Engineer: What are we starting from, and how does it sit? The target is a STAS domain-containing protein from Actinomycetes, possibly just one domain: MTFEAYLGFTGSAATVYLSGNLTDQQVPALRRLIEQALTRPPSRLVLKMADLTGVSAAAIRCLAFAQQQLPPGAQIVLDGAGEDVRRVLAAGGLDRAVTLVTQTPPTSPAPTSPAGPAGPLAA

The starting design is a 64-residue minibinder: PSPEEIIRMLREALEAMERGGVTEENFQAFVDAIIDFMQRPLPEELKREVREIFDRVDELDDNQ

Predicted starting complex, target first:
């Protein structure tokens, strides 16, 4: 399973796309991408986690430090994390300090409300 | 908690982990301090201390 990470920018948001297993050995790569994003500090740092199969505690600490370096009012958004990844994020305290959102459905009629069996609910 | 208290909580939990290994209790104490750290801007001097603490915890994870 290959870990991949990419940084992109959309408006005032910086987005890090993550896939694979984010082990301790992969954290320096994540840190570098975050540091790049912080040089033009965004109002929002989004981590796309839908394709992650695992995340290490060191990555969580990396994100905690990134939160300290963001300008006031800026936020970290963790988008689409699966159940196993969410469990690790919660164990590391991130769910109490940053915004976790469910993955936005790609289909056009997908409900944006919790009315159907669409996607996991934000907790 | 004050910035100094946040650092103390982090350092105490780290030292407990280094001394006796990671337990649920000392891990949770470290996590609670991280949450306080994330919600409260610290002076640069104290951020450097936090970075040092995180580096040492990362070393514990690598040695697991």
């Amino acid at each position: 399973m290959t870990f991949e990470a990419y940084l992109g920018f959309t408006g005032s948001a910086a987005t890090v796309y993550l896939s694979g297993n984010l082990t301790d050995q992969q954290v320096p790569a994540l840190r570098r991408l975050i540091e790049q994003a912080l040089t033009r500090p965004p109002s929002r740092l989004v981590l796309k986690m839908a394709d992650l199969t695992g995340v290490s505690a060191a990555a969580i600490r990396c994100l905690a430090f990134a939160q300290q370096q963001l300008p006031p009012g800026a936020q970290i958004v963790l988008d689409g994390a699966g159940e196993d990844v969410r469990r690790v994020l919660a164990a590391g305290g991130l769910d109490r300090a940053v915004t976790l959102v469910t993955q936005t459905p790609p289909t056009s009629p997908a409900p944006t409300s919790p009315a159907g069996p669409a996607g996991p609910l934000a907790a | 908690p004050s910035p100094e208290e946040i650092i103390r909580m982090l350092r105490e939990a780290l030292e407990a982990m280094e001394r006796g290994g990671v337990t649920e209790e000392n891990f949770q104490a470290f996590v609670d301090a991280i949450i306080d750290f994330m919600q409260r801007p610290l002076p640069e001097e104290l951020k450097r201390e936090v970075r040092e603490i995180f580096d040492r915890v990362d070393e514990l994870d690598d040695n697991q």

Analyst: All structures and binding effects here are computed predictions, not experimental measurements. The binder uses its second and third helices and the loop between them. On helix 2, M38 nestles among target A64, Q67, L94 and A97, while D32 pairs with target R96. Binder F37, V50 and F54 gather around target F65, and the loop makes backbone hydrogen bonds to target Q68. On helix 3, D58 and D61 form salt bridges with target R61.

Engineer: What does F27W/F54Y do?

Analyst: Computed binding goes down sharply. In the parent sequence, the best design so far, F27 rests on target A91 and F54 on target R61 and F65. The larger rings may fit poorly, but there is no reliable pose, and neither mutation can be singled out.

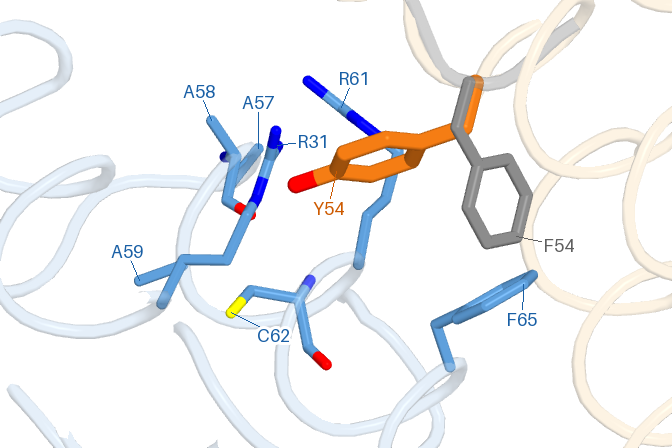
F54Y overlaid on the parent's pose near target R61 and F65, with the old side chain gray, the new one orange and target residues blue. These views use one predicted model apiece and draw its polar contacts as dashes; the text counts only contacts that most of the models share.

Engineer: And M38W, on helix 2?

Analyst: Computed binding falls steeply. The variant cannot be placed confidently, though tryptophan is plausibly too bulky for methionine's site between target A64 and L94.

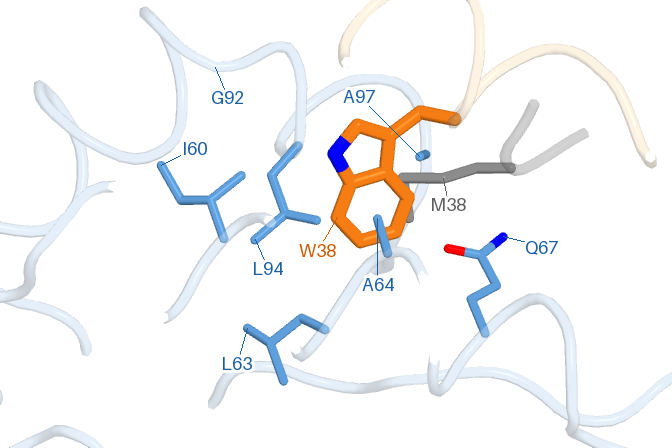
M38W among target A64, Q67, L94 and A97.

Engineer: What about D61K, on helix 3?

Analyst: It sends computed binding far down. No dependable pose emerges, but reversing the charge would replace a salt bridge to target R61 with likely repulsion.

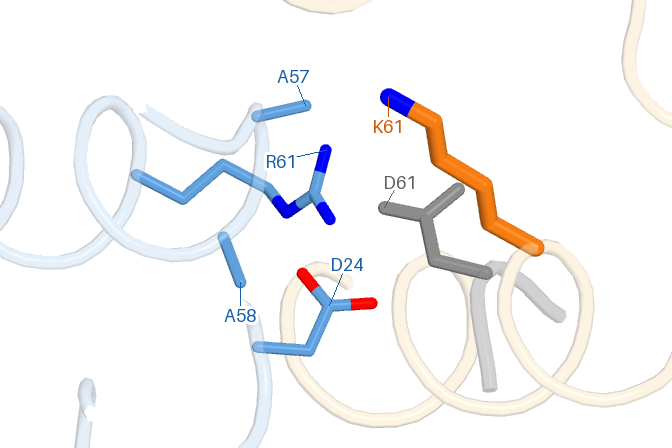
D61K overlaid on the parent's pose near target D24 and R61.

Engineer: How does M38G fare?

Analyst: Computed binding drops a long way. The pose is uncertain, but glycine has no side chain to replace methionine's packing, so the site is probably left empty.

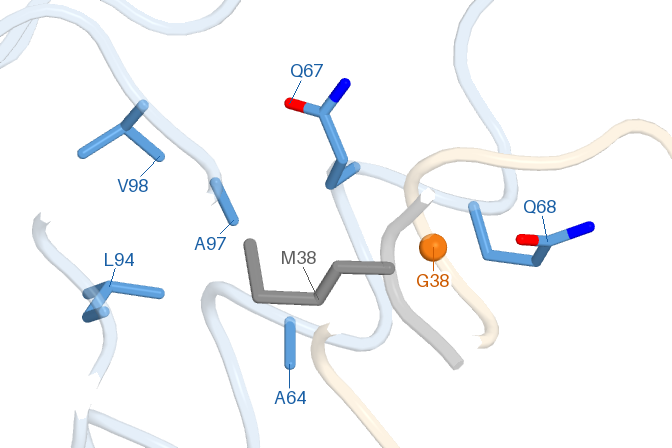
M38G beside target A64, Q67, L94 and A97.

Engineer: What happens with I35H/V57Y?

Analyst: Computed binding goes down. Binder I35 lies against target G93 and R96, and V57 against target R61. Both aliphatic side chains become more polar rings, but without a trustworthy pose the cause stays open.

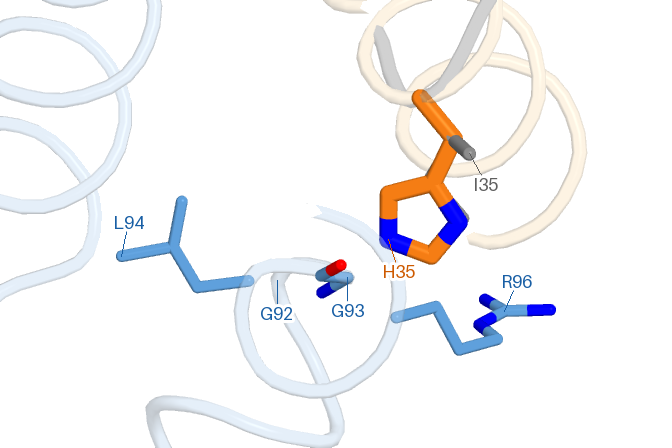
I35H overlaid on the parent's pose near target G93 and R96.

Engineer: And I35V?

Analyst: Computed binding goes up, so I35V enters the parent sequence. Valine, one carbon smaller, still sits against target G93 and R96. It may fit more easily there, though the unchanged contacts do not explain the gain.

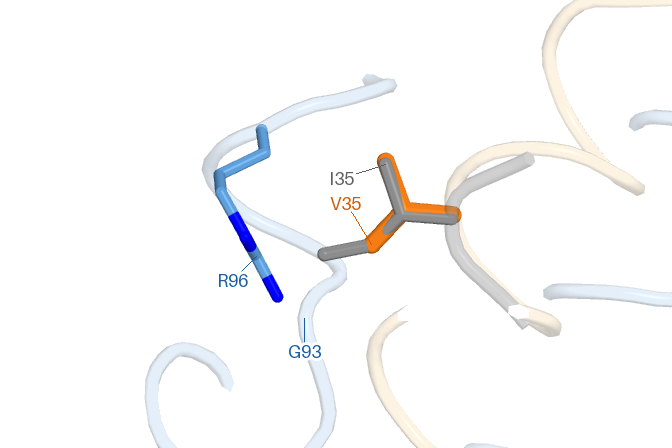
I35V against target G93 and R96.

Engineer: What does F54W do on that background?

Analyst: It lowers computed binding. Tryptophan keeps target F65 but leaves R61 for R31, A66 and Q69, making a backbone hydrogen bond to R31. The binder shifts: its F27 and F30 gain contacts, but D32 and V35 lose target R96, and R40 loses its bond to target Q68. Accommodating the larger ring seems to cost more than it returns.

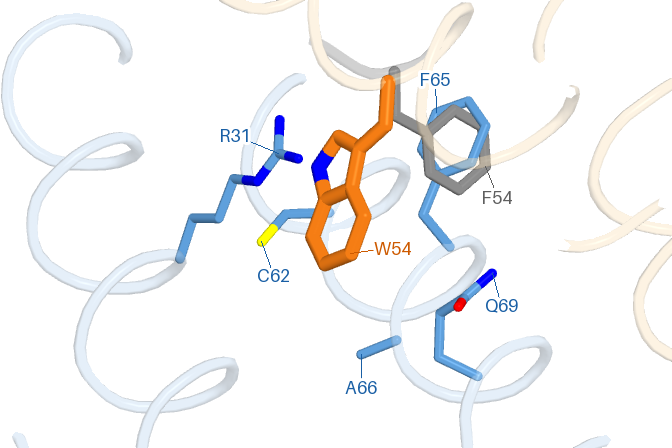
F54W near target R31, F65 and Q69, with the old binder overlaid on the new pose.

Engineer: How about the step I34M/R40V/K47R?

Analyst: Computed binding rises, and all three are carried forward. Binder M34 packs against target R61 and A64, which isoleucine only grazes, and binder F30 also meets R61. V40 keeps the backbone bond to target Q68, and R47 lies against Q68 as the parent's lysine does. Methionine's reach may be what helps, but its effect is not isolated.

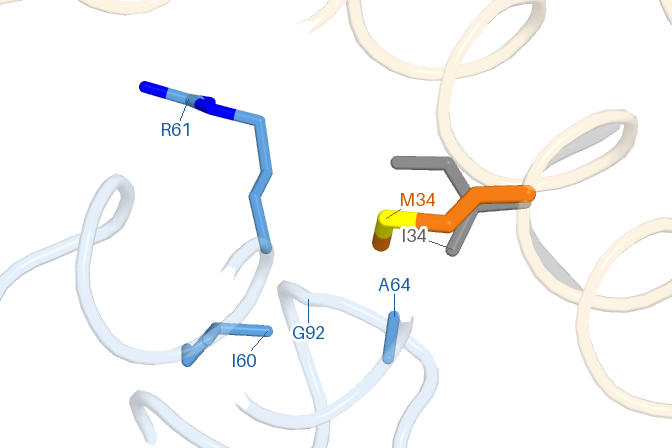
I34M beside target R61 and A64.

Engineer: And V50A, on helix 3?

Analyst: Computed binding goes up, and the mutation stays. Valine presses on target F65, whereas alanine only brushes it in this model. The lighter contact offers no clear explanation.

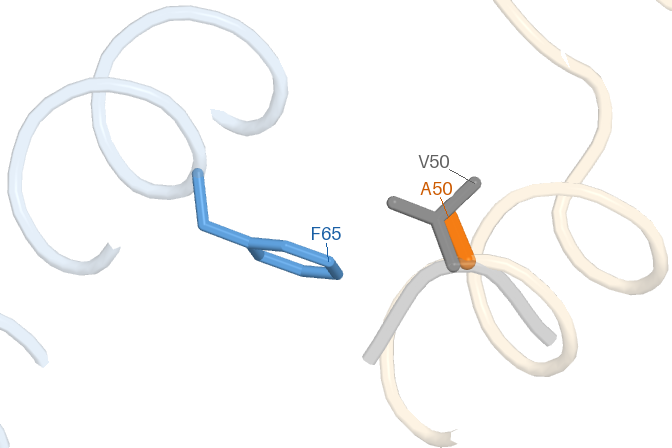
V50A next to target F65.

Engineer: What comes of F27M/Q39K?

Analyst: The pair raises computed binding and joins the parent sequence. Binder K39 keeps glutamine's hydrogen bond to the backbone of target R96 and adds packing against A97. Binder position 27, by now marginal, trades a glancing contact with target A91 for one with R61. Either mutation could be responsible.

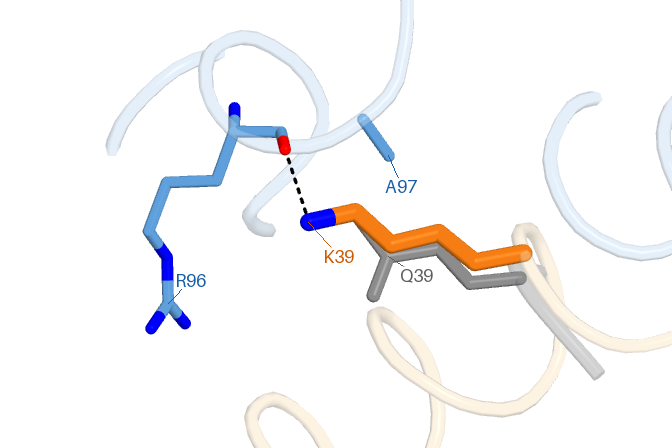
Q39K beside target R96 and A97.

Engineer: And M27E/R51V/D55Y?

Analyst: Computed binding declines. V51 removes a positive charge near target R31, but also gives up packing there, keeping only target F65. Neither E27 nor Y55 holds a steady contact, and binder D61 stops packing against target R61. The losses may outweigh any relief from repulsion.

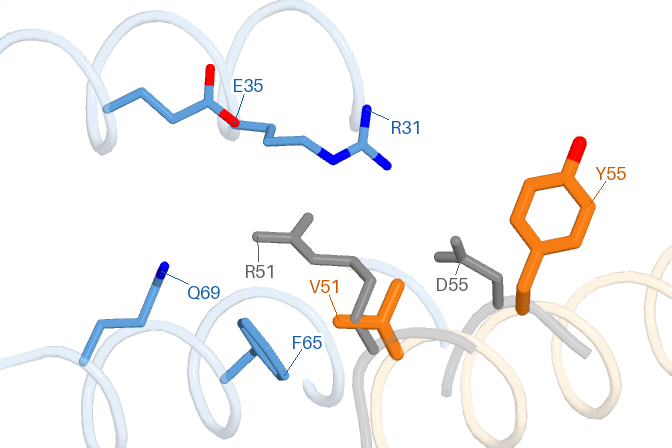
R51V/D55Y near target R31 and F65.

Engineer: What does L42H do in the loop?

Analyst: Computed binding goes down heavily. Leucine both packs against target Q68 and makes a backbone hydrogen bond to it, while histidine hardly reaches it. Binder F54 also loses target R61. Leucine's hydrophobic side chain may hold the loop in position.

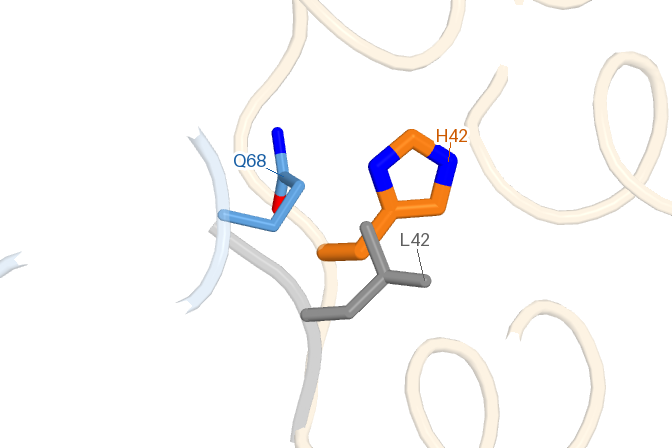
L42H beside target Q68.

Engineer: How does F37Y/M38I/R47E compare?

Analyst: There is a large fall in computed binding. Y37 adds target A64, but the branched I38 misses target L94, and E47 only skims target Q68 and Q69. Binder K39 and L42 lose packing too. The grip around the loop appears looser, though blame cannot be divided.

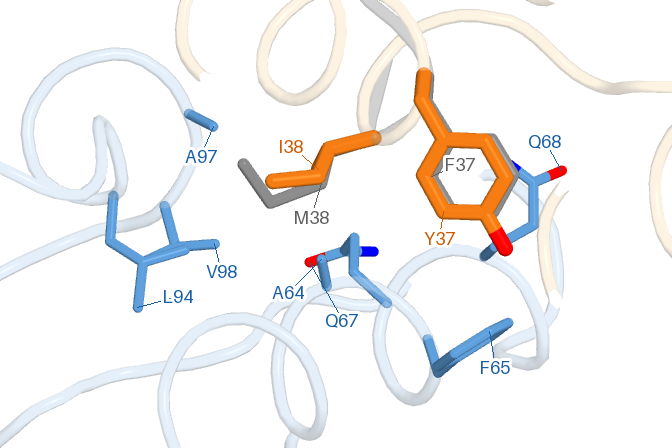
F37Y/M38I near target A64, F65, Q68 and L94.

Engineer: And L42F/R47V?

Analyst: This step takes computed binding down. F42 retains leucine's contacts with target Q68, while position 47 switches from target Q68 to F65. Either the loop's extra bulk or the reduced packing around Q68 could matter.

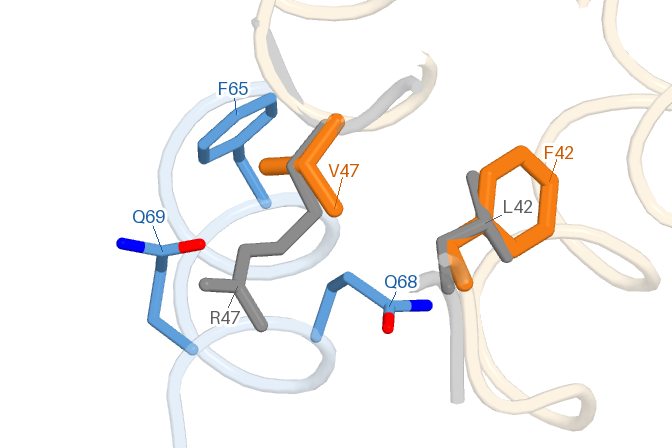
L42F/R47V near target F65 and Q68.

Engineer: What about V40T/P41S/D61Y?

Analyst: Computed binding drops sharply. The loop's contacts with target Q68 are unchanged. Binder Y61 still lies against target R61 but cannot form a salt bridge. That is a plausible cause, although losing proline might also loosen the loop.

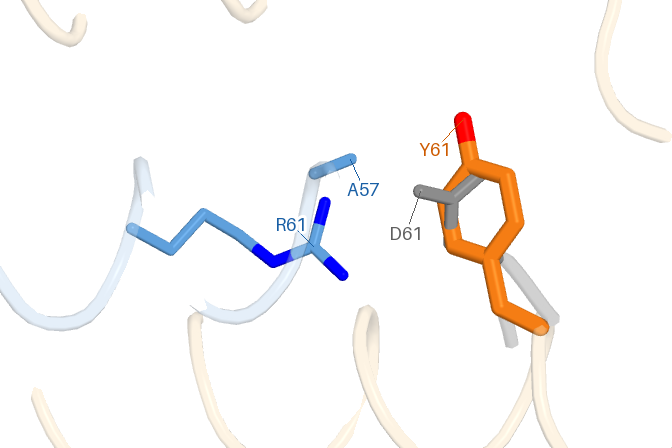
D61Y near target A57 and R61.

Engineer: And D62A, near the binder's C-terminus?

Analyst: Computed binding goes up, and the parent sequence takes on A62. The aspartate sits close to target D24, another negative charge. Neutral alanine makes only faint contact, so the gain probably comes from removing repulsion.

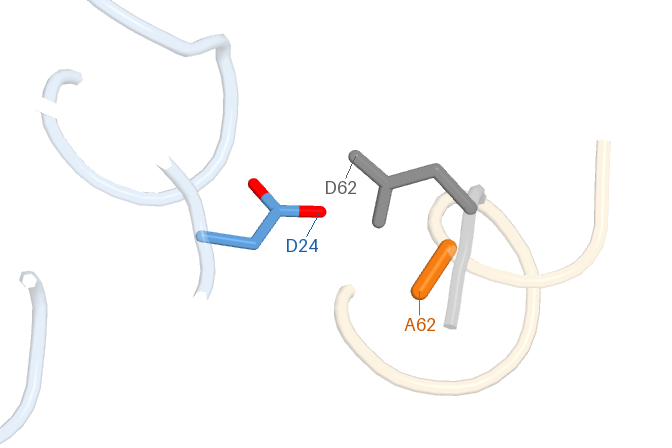
D62A beside target D24.

Engineer: What does M38F do?

Analyst: Computed binding ends up far lower. Phenylalanine keeps methionine's partners and adds target I76 and V98, while binder F37 gains target A64. Those additions do not explain the loss; perhaps a rigid ring strains a site that suits a flexible chain.

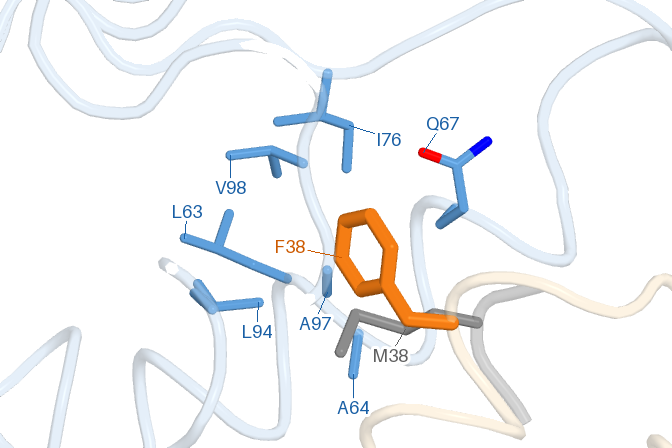
M38F among target A64, I76, L94 and V98.

Engineer: How about F37Y/D61P?

Analyst: Computed binding falls markedly, far below the parent's. Y37 again adds target A64, but P61 loses the salt bridge and packing with target R61, and proline may distort the helix. Binder F54 also loses R61, and a salt bridge between binder D55 and target R31 breaks. Tyrosine's own effect remains unknown.

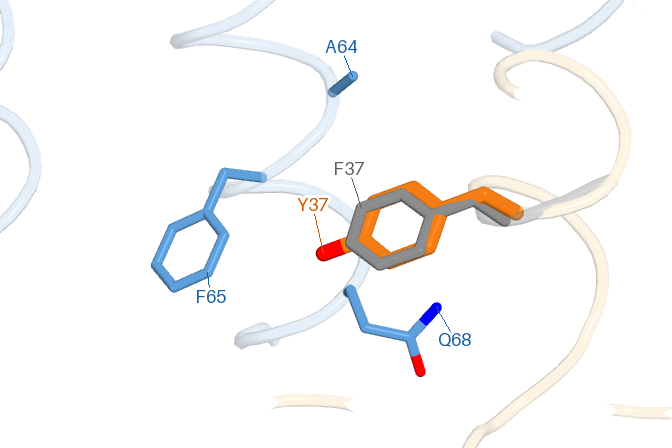
F37Y near target A64, F65 and Q68.

Engineer: And D61F?

Analyst: It drives computed binding steeply down. Phenylalanine scarcely meets target R61, and the salt bridge is gone. Binder F30 loses R61 too, and D55 loses its pairing with target R31. Every replacement tried at binder position 61 removes the negative charge, which suggests that charge matters.

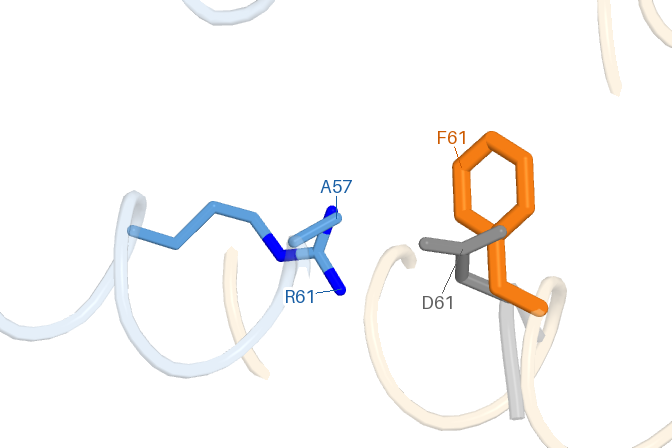
D61F near target A57 and R61.

Engineer: Which design comes out best overall?

Analyst: The one carrying F27M/I34M/I35V/Q39K/R40V/K47R/V50A/D62A, whose computed binding is far above the start's. Its sequence is: PSPEEIIRMLREALEAMERGGVTEENMQAFVDAMVDFMKVPLPEELRREAREIFDRVDELDANQ

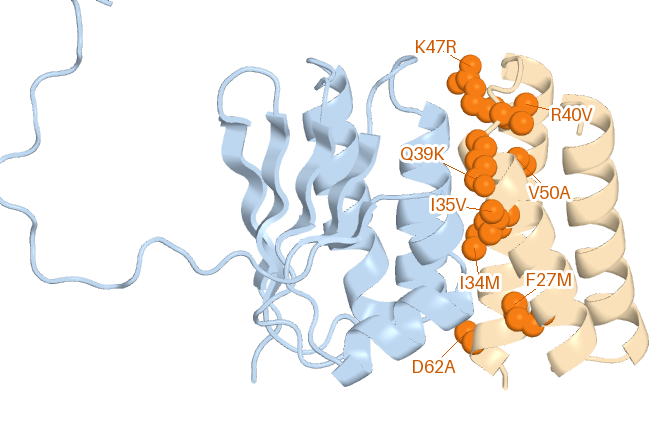
The final complex, with the target pale blue, the binder pale orange and side chains that differ from the start as orange spheres.

Engineer: So what does this target want from a binder?

Analyst: The predictions favor a hydrophobic center flanked by matched charges. In the confidently modelled final interface, flexible M38 fits among target A64, Q67, L94 and A97, and phenylalanines at 37 and 54 meet target F65. Target R61 takes packing from binder F30, M34, F54 and V57, plus salt bridges from D58 and D61. Binder D32 and D55 pair with target R96 and R31 respectively, and K39 bonds to the backbone of target R96. The loop holds target Q68 through backbone bonds at binder 40 and 42, with leucine preferred at 42.

Smaller side chains are favored at some binder positions: valine at 35, and alanine at 50 and 62. The predictions argue against rings or glycine at 38, tryptophan at 54, histidine at 42, losing the acid at 61, and keeping one at 62 beside target D24.